# Substitutions in a minibinder against a fish gamma-glutamylcyclotransferase

Target, a gamma-glutamylcyclotransferase from ray-finned fish: MLKGSPMWRTSNIFYISFLICIHFSKMSGSSEGKFMYFAFGSNLLKERLQLMNPSAVFYATGRLKDYKLVFGLWEENVETAWHGGVATIESCPGEEVWGVVWTLSNENLSTLDSQEGVSHGKYSPLEVSIETDQGVMLCRTYQMNNFHACPPSPQYKKVVCKGAEQNGLPKEYLKRLEAIQTNNYIGPSVLDQIRVASEQPEINN

Starting binder, 81 residues: PPSLQELEDQLAELGQTLEVEVYALIAQANAEAGADDDDFASMMGNFNPEHQAQFEEMKREFVAKQKVLLRQIAAAKKAQQ

Co-folded model of the target and the binder:
């Protein structure tokens, strides 16, 4: 029996490959009980998403085909902390939406649904196919219900653009985000301005 | 005991409260550094040690309350089955 034979060297290669596979299994096998989330709005910003969803980890950038990014609210005249329309997706053949695929643990599913207002009918979850450099994957995302289009605030747009830049979305897509027209939120609401102009000196005291 | 809807409302309110408090802290830090009201480019880039300590405390309180609510939500969902 020859100890330096090719068979022993081949067996050593299999042993090393087997140890590497066990390592990869351990690194990914403990990720069971996680889900993939595709973000395209304010949750592009890592610091915002992780604030409420600490298990969130960047997986990849990706694109959602046959949808377009639009801004609005889930009912007319709703006031939000963003003071303007917020991001949603709308089916639109030939268009695309870029975003980030995050991994989250299943324990944060209720937190993410709460952030999206699912129990109040603001957004509904759906599964979408996302194209990434690592292949196509099925991701949870959210689409606004009862959409009423209106422009985002400058603050909301800055958060979206910062998140997109932070995660390296395509520069051409960043230009489209930066070109989005915002409202001028720094003053009274449109209704208050109309009311003040029409009620000349005295609001019944 | 609270209903599932009441618990989900509390979880949403908890998150909204934290978000408002964190943005207020960011705005305060930007103002103290002379980097005006609009510097979201760094989000927390102007935090001094006191701001950082406040932020870590906000996170600890949020995580503690969130865990309680998530357990109550899970229990309420199981009771409905």
């Amino acid at each position: 029996m020859l100890k330096g034979s090719p068979m022993w060297r081949t067996s050593n290669i299999f042993y090393i490959s087997f140890l590497i596979c066990i390592h990869f299994s351990k690194m990914s096998g403990s990720s069971e009980g996680k889900f993939m989330y595709f973000a395209f709005g304010s949750n592009l910003l890592k610091e915002r998403l992780q604030l409420m969803n600490p298990s969130a980890v960047f997986y990849a950038t990706g694109r959602l085909k046959d949808y377009k990014l639009v801004f609005g609210l889930w009912e007319e005249n709703v006031e939000t902390a963003w003071h303007g329309g917020v991001a949603t997706i709308e089916s639109c053949p030939g268009e695309e939406v870029w975003g980030v695929v995050w991994t989250l643990s299943n324990e944060n599913l209720s937190t993410l649904d709460s952030q999206e207002g699912v129990s109040h009918g603001k957004y509904s979850p759906l599964e979408v196919s996302i194209e990434t450099d690592q292949g196509v994957m099925l991701c949870r995302t959210y689409q606004m219900n009862n959409f009423h289009a209106c422009p985002p605030s400058p603050q909301y747009k800055k958060v979206v653009c910062k998140g997109a830049e932070q995660n390296g979305l395509p520069k051409e897509y960043l230009k489209r985000l930066e070109a989005i027209q915002t409202n001028n939120y720094i003053g009274p609401s449109v209704l208050d301005q109309i009311r003040v102009a029409s009620e000349q000196p005295e609001i019944n005291n | 005991p609270p209903s599932l809807q009441e618990l989900e409302d509390q979880l949403a309110e908890l998150g909204q409260t934290l978000e408002v408090e964190v943005y207020a802290l960011i705005a305060q830090a930007n103002a103290e550094a002379g980097a005006d009201d609009d510097d979201f480019a760094s989000m927390m880039g102007n935090f001094n040690p006191e701001h950082q300590a406040q932020f870590e405390e906000m996170k600890r309180e949020f995580v503690a309350k969130q865990k309680v609510l998530l357990r109550q939500i899970a229990a309420a969902k199981k009771a409905q089955q």

The site is largely helical and centres on target L51 and M52. Binder L18 and V22 (helix 1) and F55 (helix 2) lie against target L51, while binder E19 and F62 meet M52. Binder E19 also forms a salt bridge with target R48, and Q66 hydrogen-bonds to target T111 and the M52 backbone. From the loop between the binder's helices, M43 and M44 reach target L45 and E47.

All structures and binding effects described here are model predictions, not experimental findings. Each variant is compared with the baseline, the best design up to that point.

## F40L

Binder F40, in the loop, only grazes target Q155. The predicted result of F40L is improved binding, and it enters the baseline. Leucine settles against target W82, V190 and L191. Nearby, binder D39 gains a salt bridge with target K158, A41 meets target V159, and M43 meets target R48. The smaller, branched side chain probably fits this hydrophobic patch better, drawing the loop in.

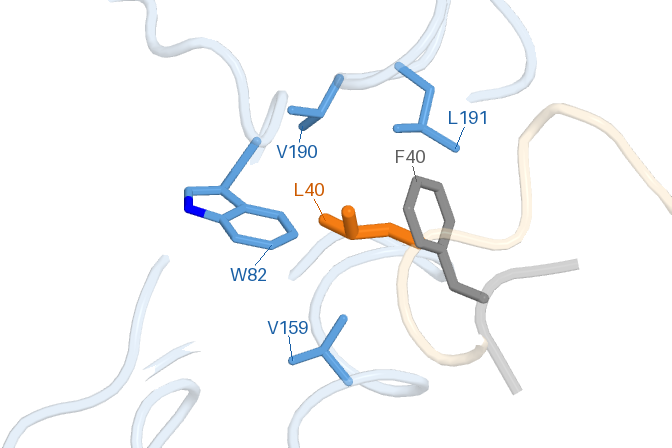
F40L with target W82, V159, V190 and L191, showing the old side chain in gray, the new in orange and target residues in blue. The close-ups each come from a single predicted structure, whose polar contacts are dashed; only those that persist from model to model count as bonds in the text.

## A27S

Binder A27, in helix 1, has no persistent target contact. A27S presumably leaves binding on par with the baseline, and is not retained. Serine brushes target L191 and binder L40 picks up target Q155, but the hydroxyl finds no evident partner.

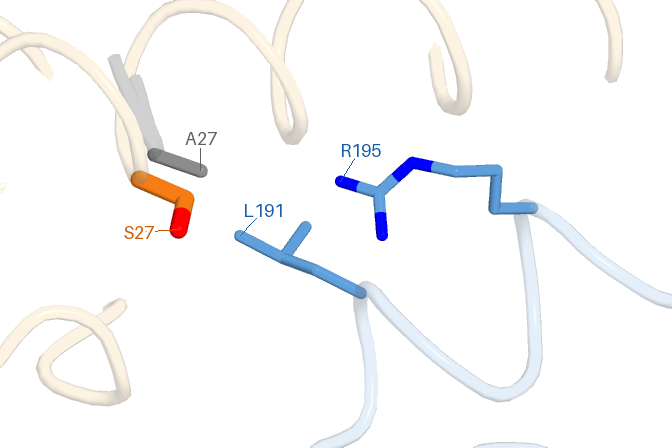
A27S with target L191 and R195.

## N30Q

Binder N30, also in helix 1, likewise lacks a steady contact. Per the model, binding after N30Q falls sharply. The variant cannot be placed reliably on the target, and the contacts do not explain why one extra methylene costs so much.

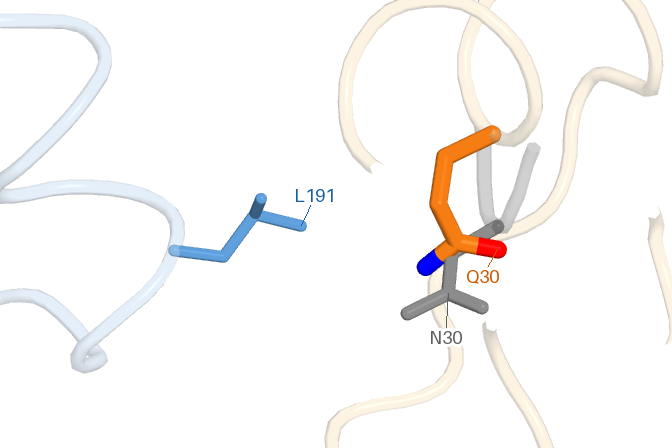
N30Q with target L191.

## Q66L

Binder Q66, in helix 2, hydrogen-bonds to target T111 and the M52 backbone. The prediction for Q66L is poorer binding. Leucine only skims target N108 and T111, and the links from binder D39 to target K158 and binder K77 to target S110 disappear. A hydrocarbon cannot replace the amide's hydrogen bonds, which probably help position the helix.

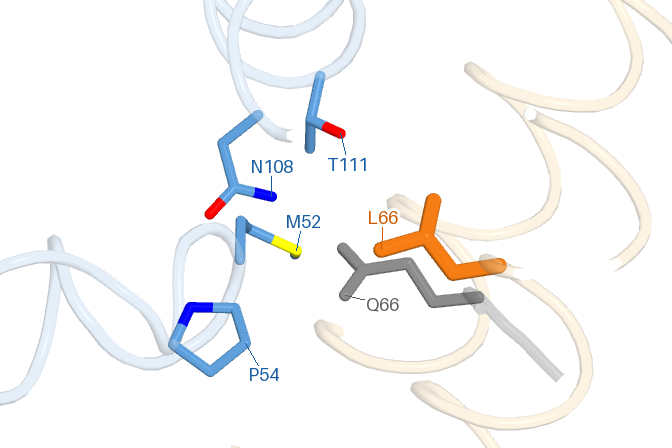
Q66L with target M52, P54, N108 and T111.

## A41F

Binder A41, in the loop, nestles against target K158, V159 and K162. In predicted binding, A41F makes the binder far inferior to the baseline. No dependable pose emerges, suggesting that a space suited to a methyl group cannot take a ring.

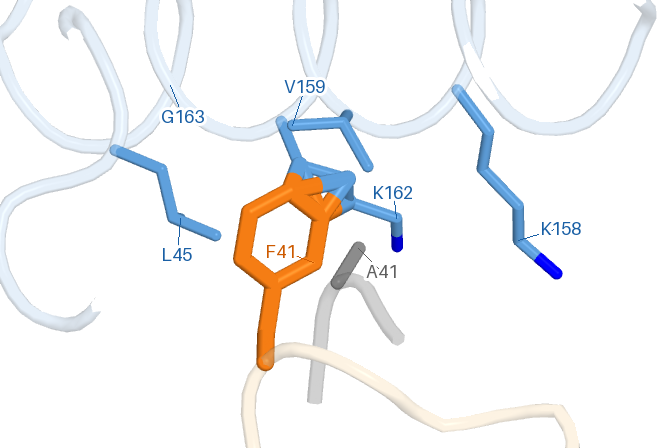
A41F with target K158, V159 and K162.

## Y23M

Binder Y23, in helix 1, rests on target L191. Modelled binding drops steeply after Y23M, and the binder's placement becomes uncertain. Flexible methionine may be a poor stand-in for tyrosine's flat ring and hydroxyl.

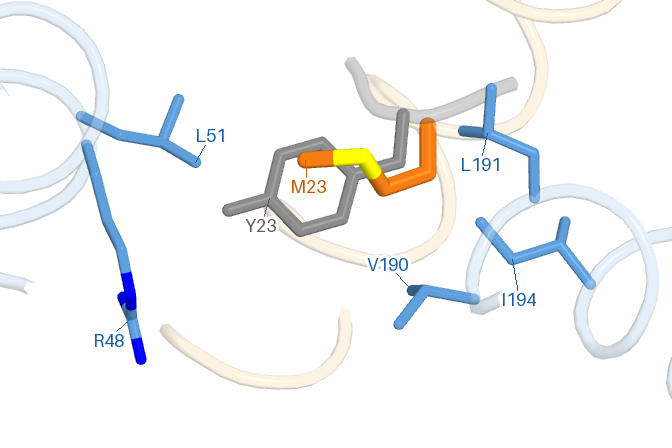
Y23M with target R48, L51, L191 and I194.

## E19D/D38T/A41P

Binder E19 lies against target M52, D38 in the loop touches and hydrogen-bonds to target S189, and A41 meets target K158, V159 and K162. The predicted outcome of E19D/D38T/A41P is much poorer binding, with no well-defined pose. Aspartate shortens the reach of position 19 and proline constrains the loop, but no single substitution can be blamed.

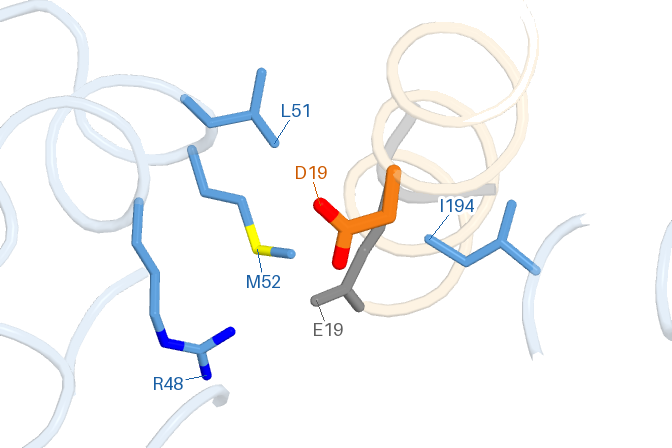
E19D with target R48, L51 and M52.

## G15W/M43E/L70K

Binder G15 in helix 1 grazes target M52, M43 covers target L45, E47 and R48, and L70 in helix 2 contacts target E107. For binding, G15W/M43E/L70K is expected to be far inferior to the baseline. The complex is not confidently resolved. Crowding by tryptophan and repulsion between the new glutamate and target E47 are plausible causes, though neither is isolated.

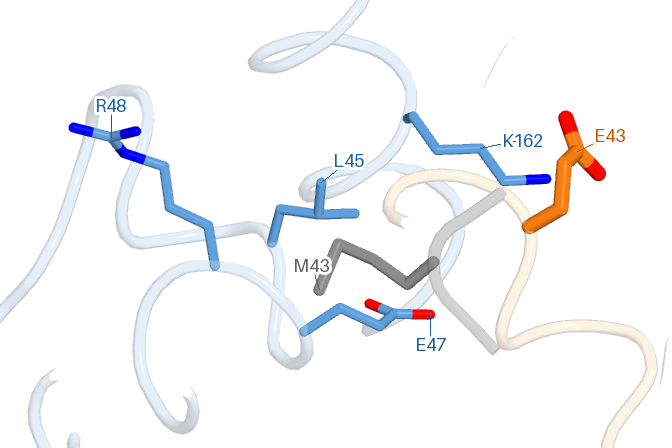
M43E with target L45, E47 and R48.

## L70R

Binder L70 leans on target E107. According to the model, L70R lowers binding. Arginine might seem a natural partner for glutamate, yet no reliable pose shows such a pair. Leucine's compact packing may matter more here than complementary charge.

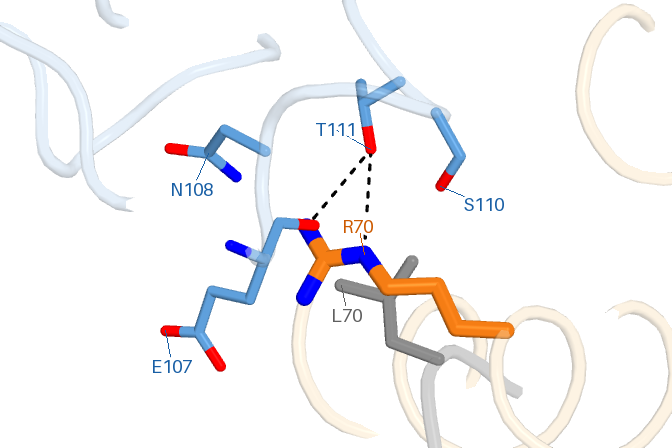
L70R with target E107, N108, S110 and T111.

## L18Y

Binder L18, in helix 1, sits against target L51. The forecast for L18Y is improved binding, so it joins F40L in the baseline. Tyrosine keeps the same partner. Its broader ring may cover that leucine more fully, although the contacts alone do not explain the gain.

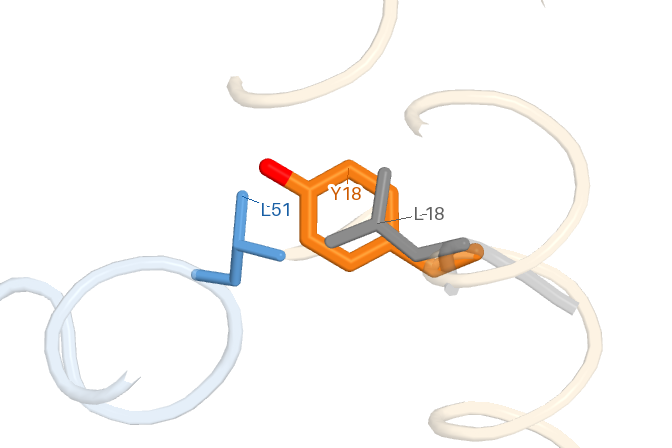
L18Y with target L51.

## V20M/V22Q/Y23F

In this baseline, binder V20 touches target I194 and S198, and V22 touches target L51. Binder Y23 hydrogen-bonds to target R48 and lies against L51, L191 and I194. V20M/V22Q/Y23F presumably makes the binder much inferior, and its position on the target is doubtful. Phenylalanine lacks the hydroxyl for target R48, and glutamine brings polarity to a hydrophobic contact; any of the three changes could contribute.

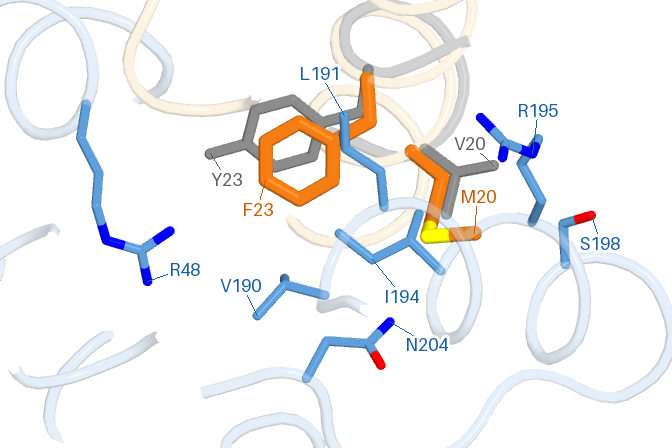
Y23F and V20M, laid onto the baseline pose, with target R48, L191, I194 and S198.

## Q80A

Binder Q80, at the end of helix 2, makes no lasting target contact. Computed binding after Q80A moves neither up nor down appreciably, and the baseline stands. Alanine is equally disengaged, as fits a position outside the interface.

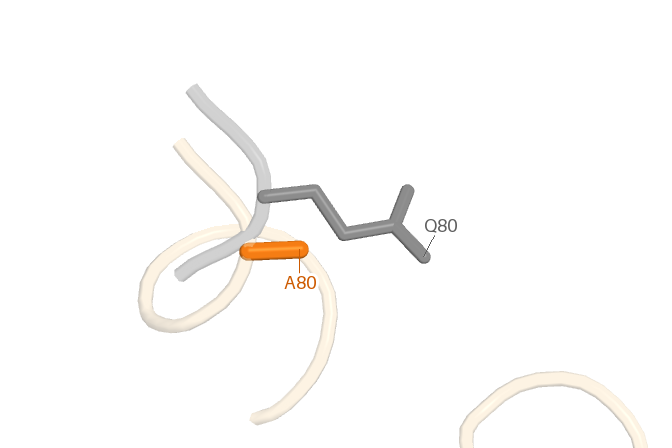
Q80A, with no target residue near enough to draw.

## H51N

Binder H51, in helix 2, also has no steady target contact. The predicted consequence of H51N is much poorer binding. Asparagine stays clear of the target too, but the loop's contacts change. Binder D39 trades target K158 for K162, D38 exchanges packing on target S189 for a salt bridge with K158, and L40 leaves target W82. Binder E19 gains target L51. The effect appears indirect and may depend on the loop's sequence.

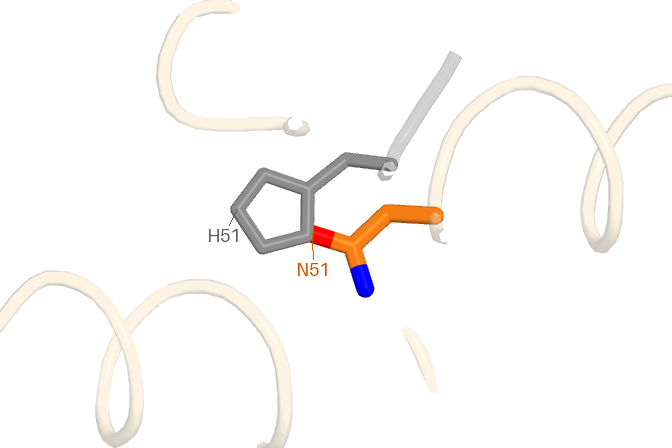
H51N, with no target residue near enough to draw.

## D38T/S42G/H51N

Binder D38 hydrogen-bonds to target S189 and touches S189 and L191, but lies near the like charge of target D192. Neither S42, in the loop, nor H51 steadily contacts the target. In expected binding, D38T/S42G/H51N is superior to the baseline, and all three substitutions are carried forward.

Threonine stays against target S189, while G42 and N51 remain unengaged. Removing the acid may relieve repulsion, and glycine may ease the loop's geometry. Credit cannot be divided, but the contrast with H51N alone shows how much a substitution's predicted effect can depend on context.

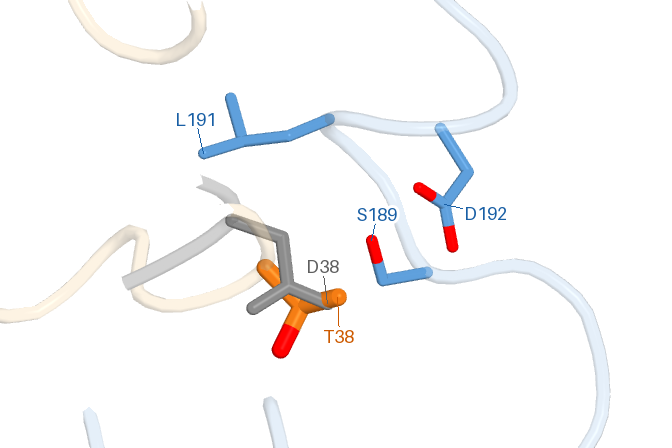
D38T with target S189, L191 and D192.

## L11F/Y23L/F62L

Binder L11, in helix 1, contacts target S110, and F62 contacts target M52. Binder Y23 hydrogen-bonds to target R48 and spans L51, V190, L191 and I194. Per the model, binding after L11F/Y23L/F62L declines sharply, leaving no credible pose. Losing two aromatic rings may hollow out the interface. The result agrees with the other replacements of Y23, though only Y23M isolates that position.

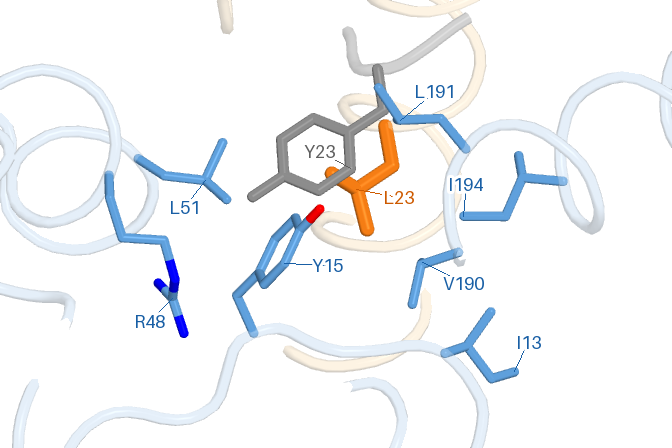
Y23L with target R48, L51, V190, L191 and I194.

## T38M

Binder T38 rests against target S189. The model's verdict on T38M is poorer binding. Methionine reaches target Y185 and I186 instead, and the pose shifts. Binder L11 and A12 gain target S114, but Y23 loses target L191 and I194, and A27 loses L191. The longer side chain seems to win peripheral contacts at the expense of central ones.

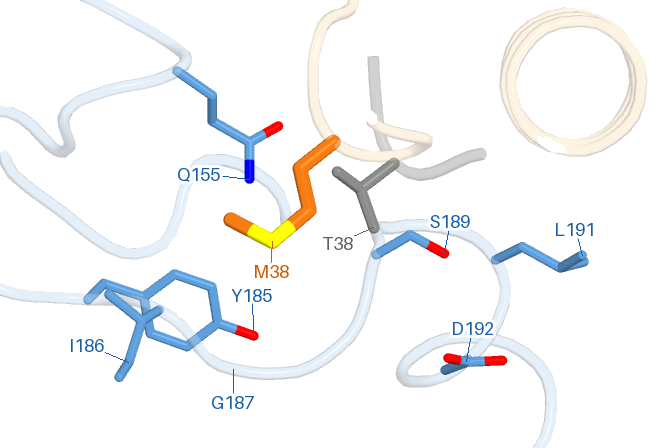
T38M with target Y185, I186, S189 and L191.

## L11F

Binder L11 lies against target S110. On its own, L11F presumably makes binding inferior to the baseline. Phenylalanine touches both target S110 and T111, but binder Q66 loses its hydrogen bond to the target M52 backbone. The ring probably crowds that neighbourhood, and, as with Q66L, loss of this bond accompanies weaker predicted binding.

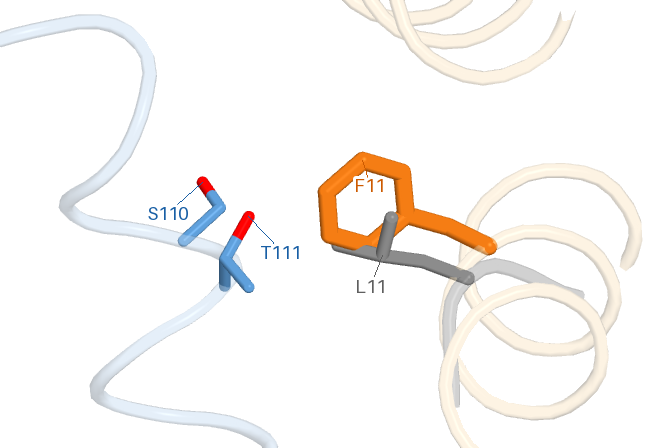
L11F with target S110 and T111.

## The resulting design and the target's preferences

The best design carries L18Y/D38T/F40L/S42G/H51N. It has a confidently modelled interface and is predicted to bind far better than the starting binder.

Final sequence: PPSLQELEDQLAELGQTYEVEVYALIAQANAEAGADDTDLAGMMGNFNPENQAQFEEMKREFVAKQKVLLRQIAAAKKAQQ

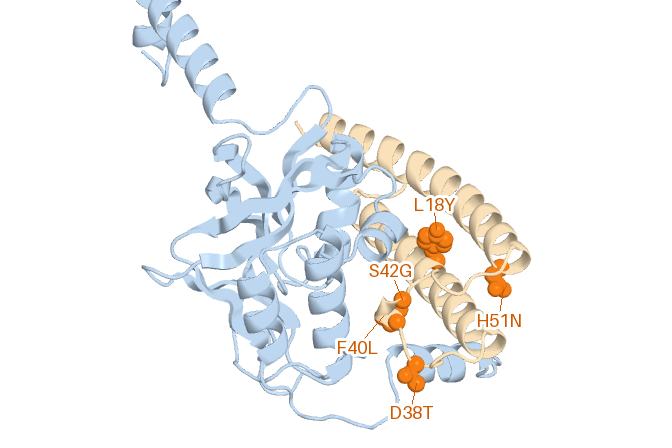
The final complex, with the target in pale blue, the binder in pale orange and side chains that differ from the start as orange spheres.

The predictions favor hydrophobic and aromatic cover for target L51 and M52, supplied by binder Y18, V22, F55 and F62. They favor tyrosine at binder position 23, whose ring bridges target L51 and the V190, L191 and I194 patch while it hydrogen-bonds to R48. In the binder's loop, they favor leucine at 40 for target W82, V190 and L191, a small residue at 41, and threonine at 38 together with G42 and N51.

Polar contacts frame this core. Binder Q66 hydrogen-bonds to target T111 and the M52 backbone, and binder E19, D37 and D39 form salt bridges with target R48, R195 and K158, respectively, although those acids were not tested singly.

The predictions disfavor a bulky ring at binder positions 11 and 41, methionine at 23 or 38, leucine at 66 and arginine at 70. Positions without target contacts also call for care: binder Q80 tolerates alanine, but N30Q and H51N, each made alone, sharply reduce predicted binding.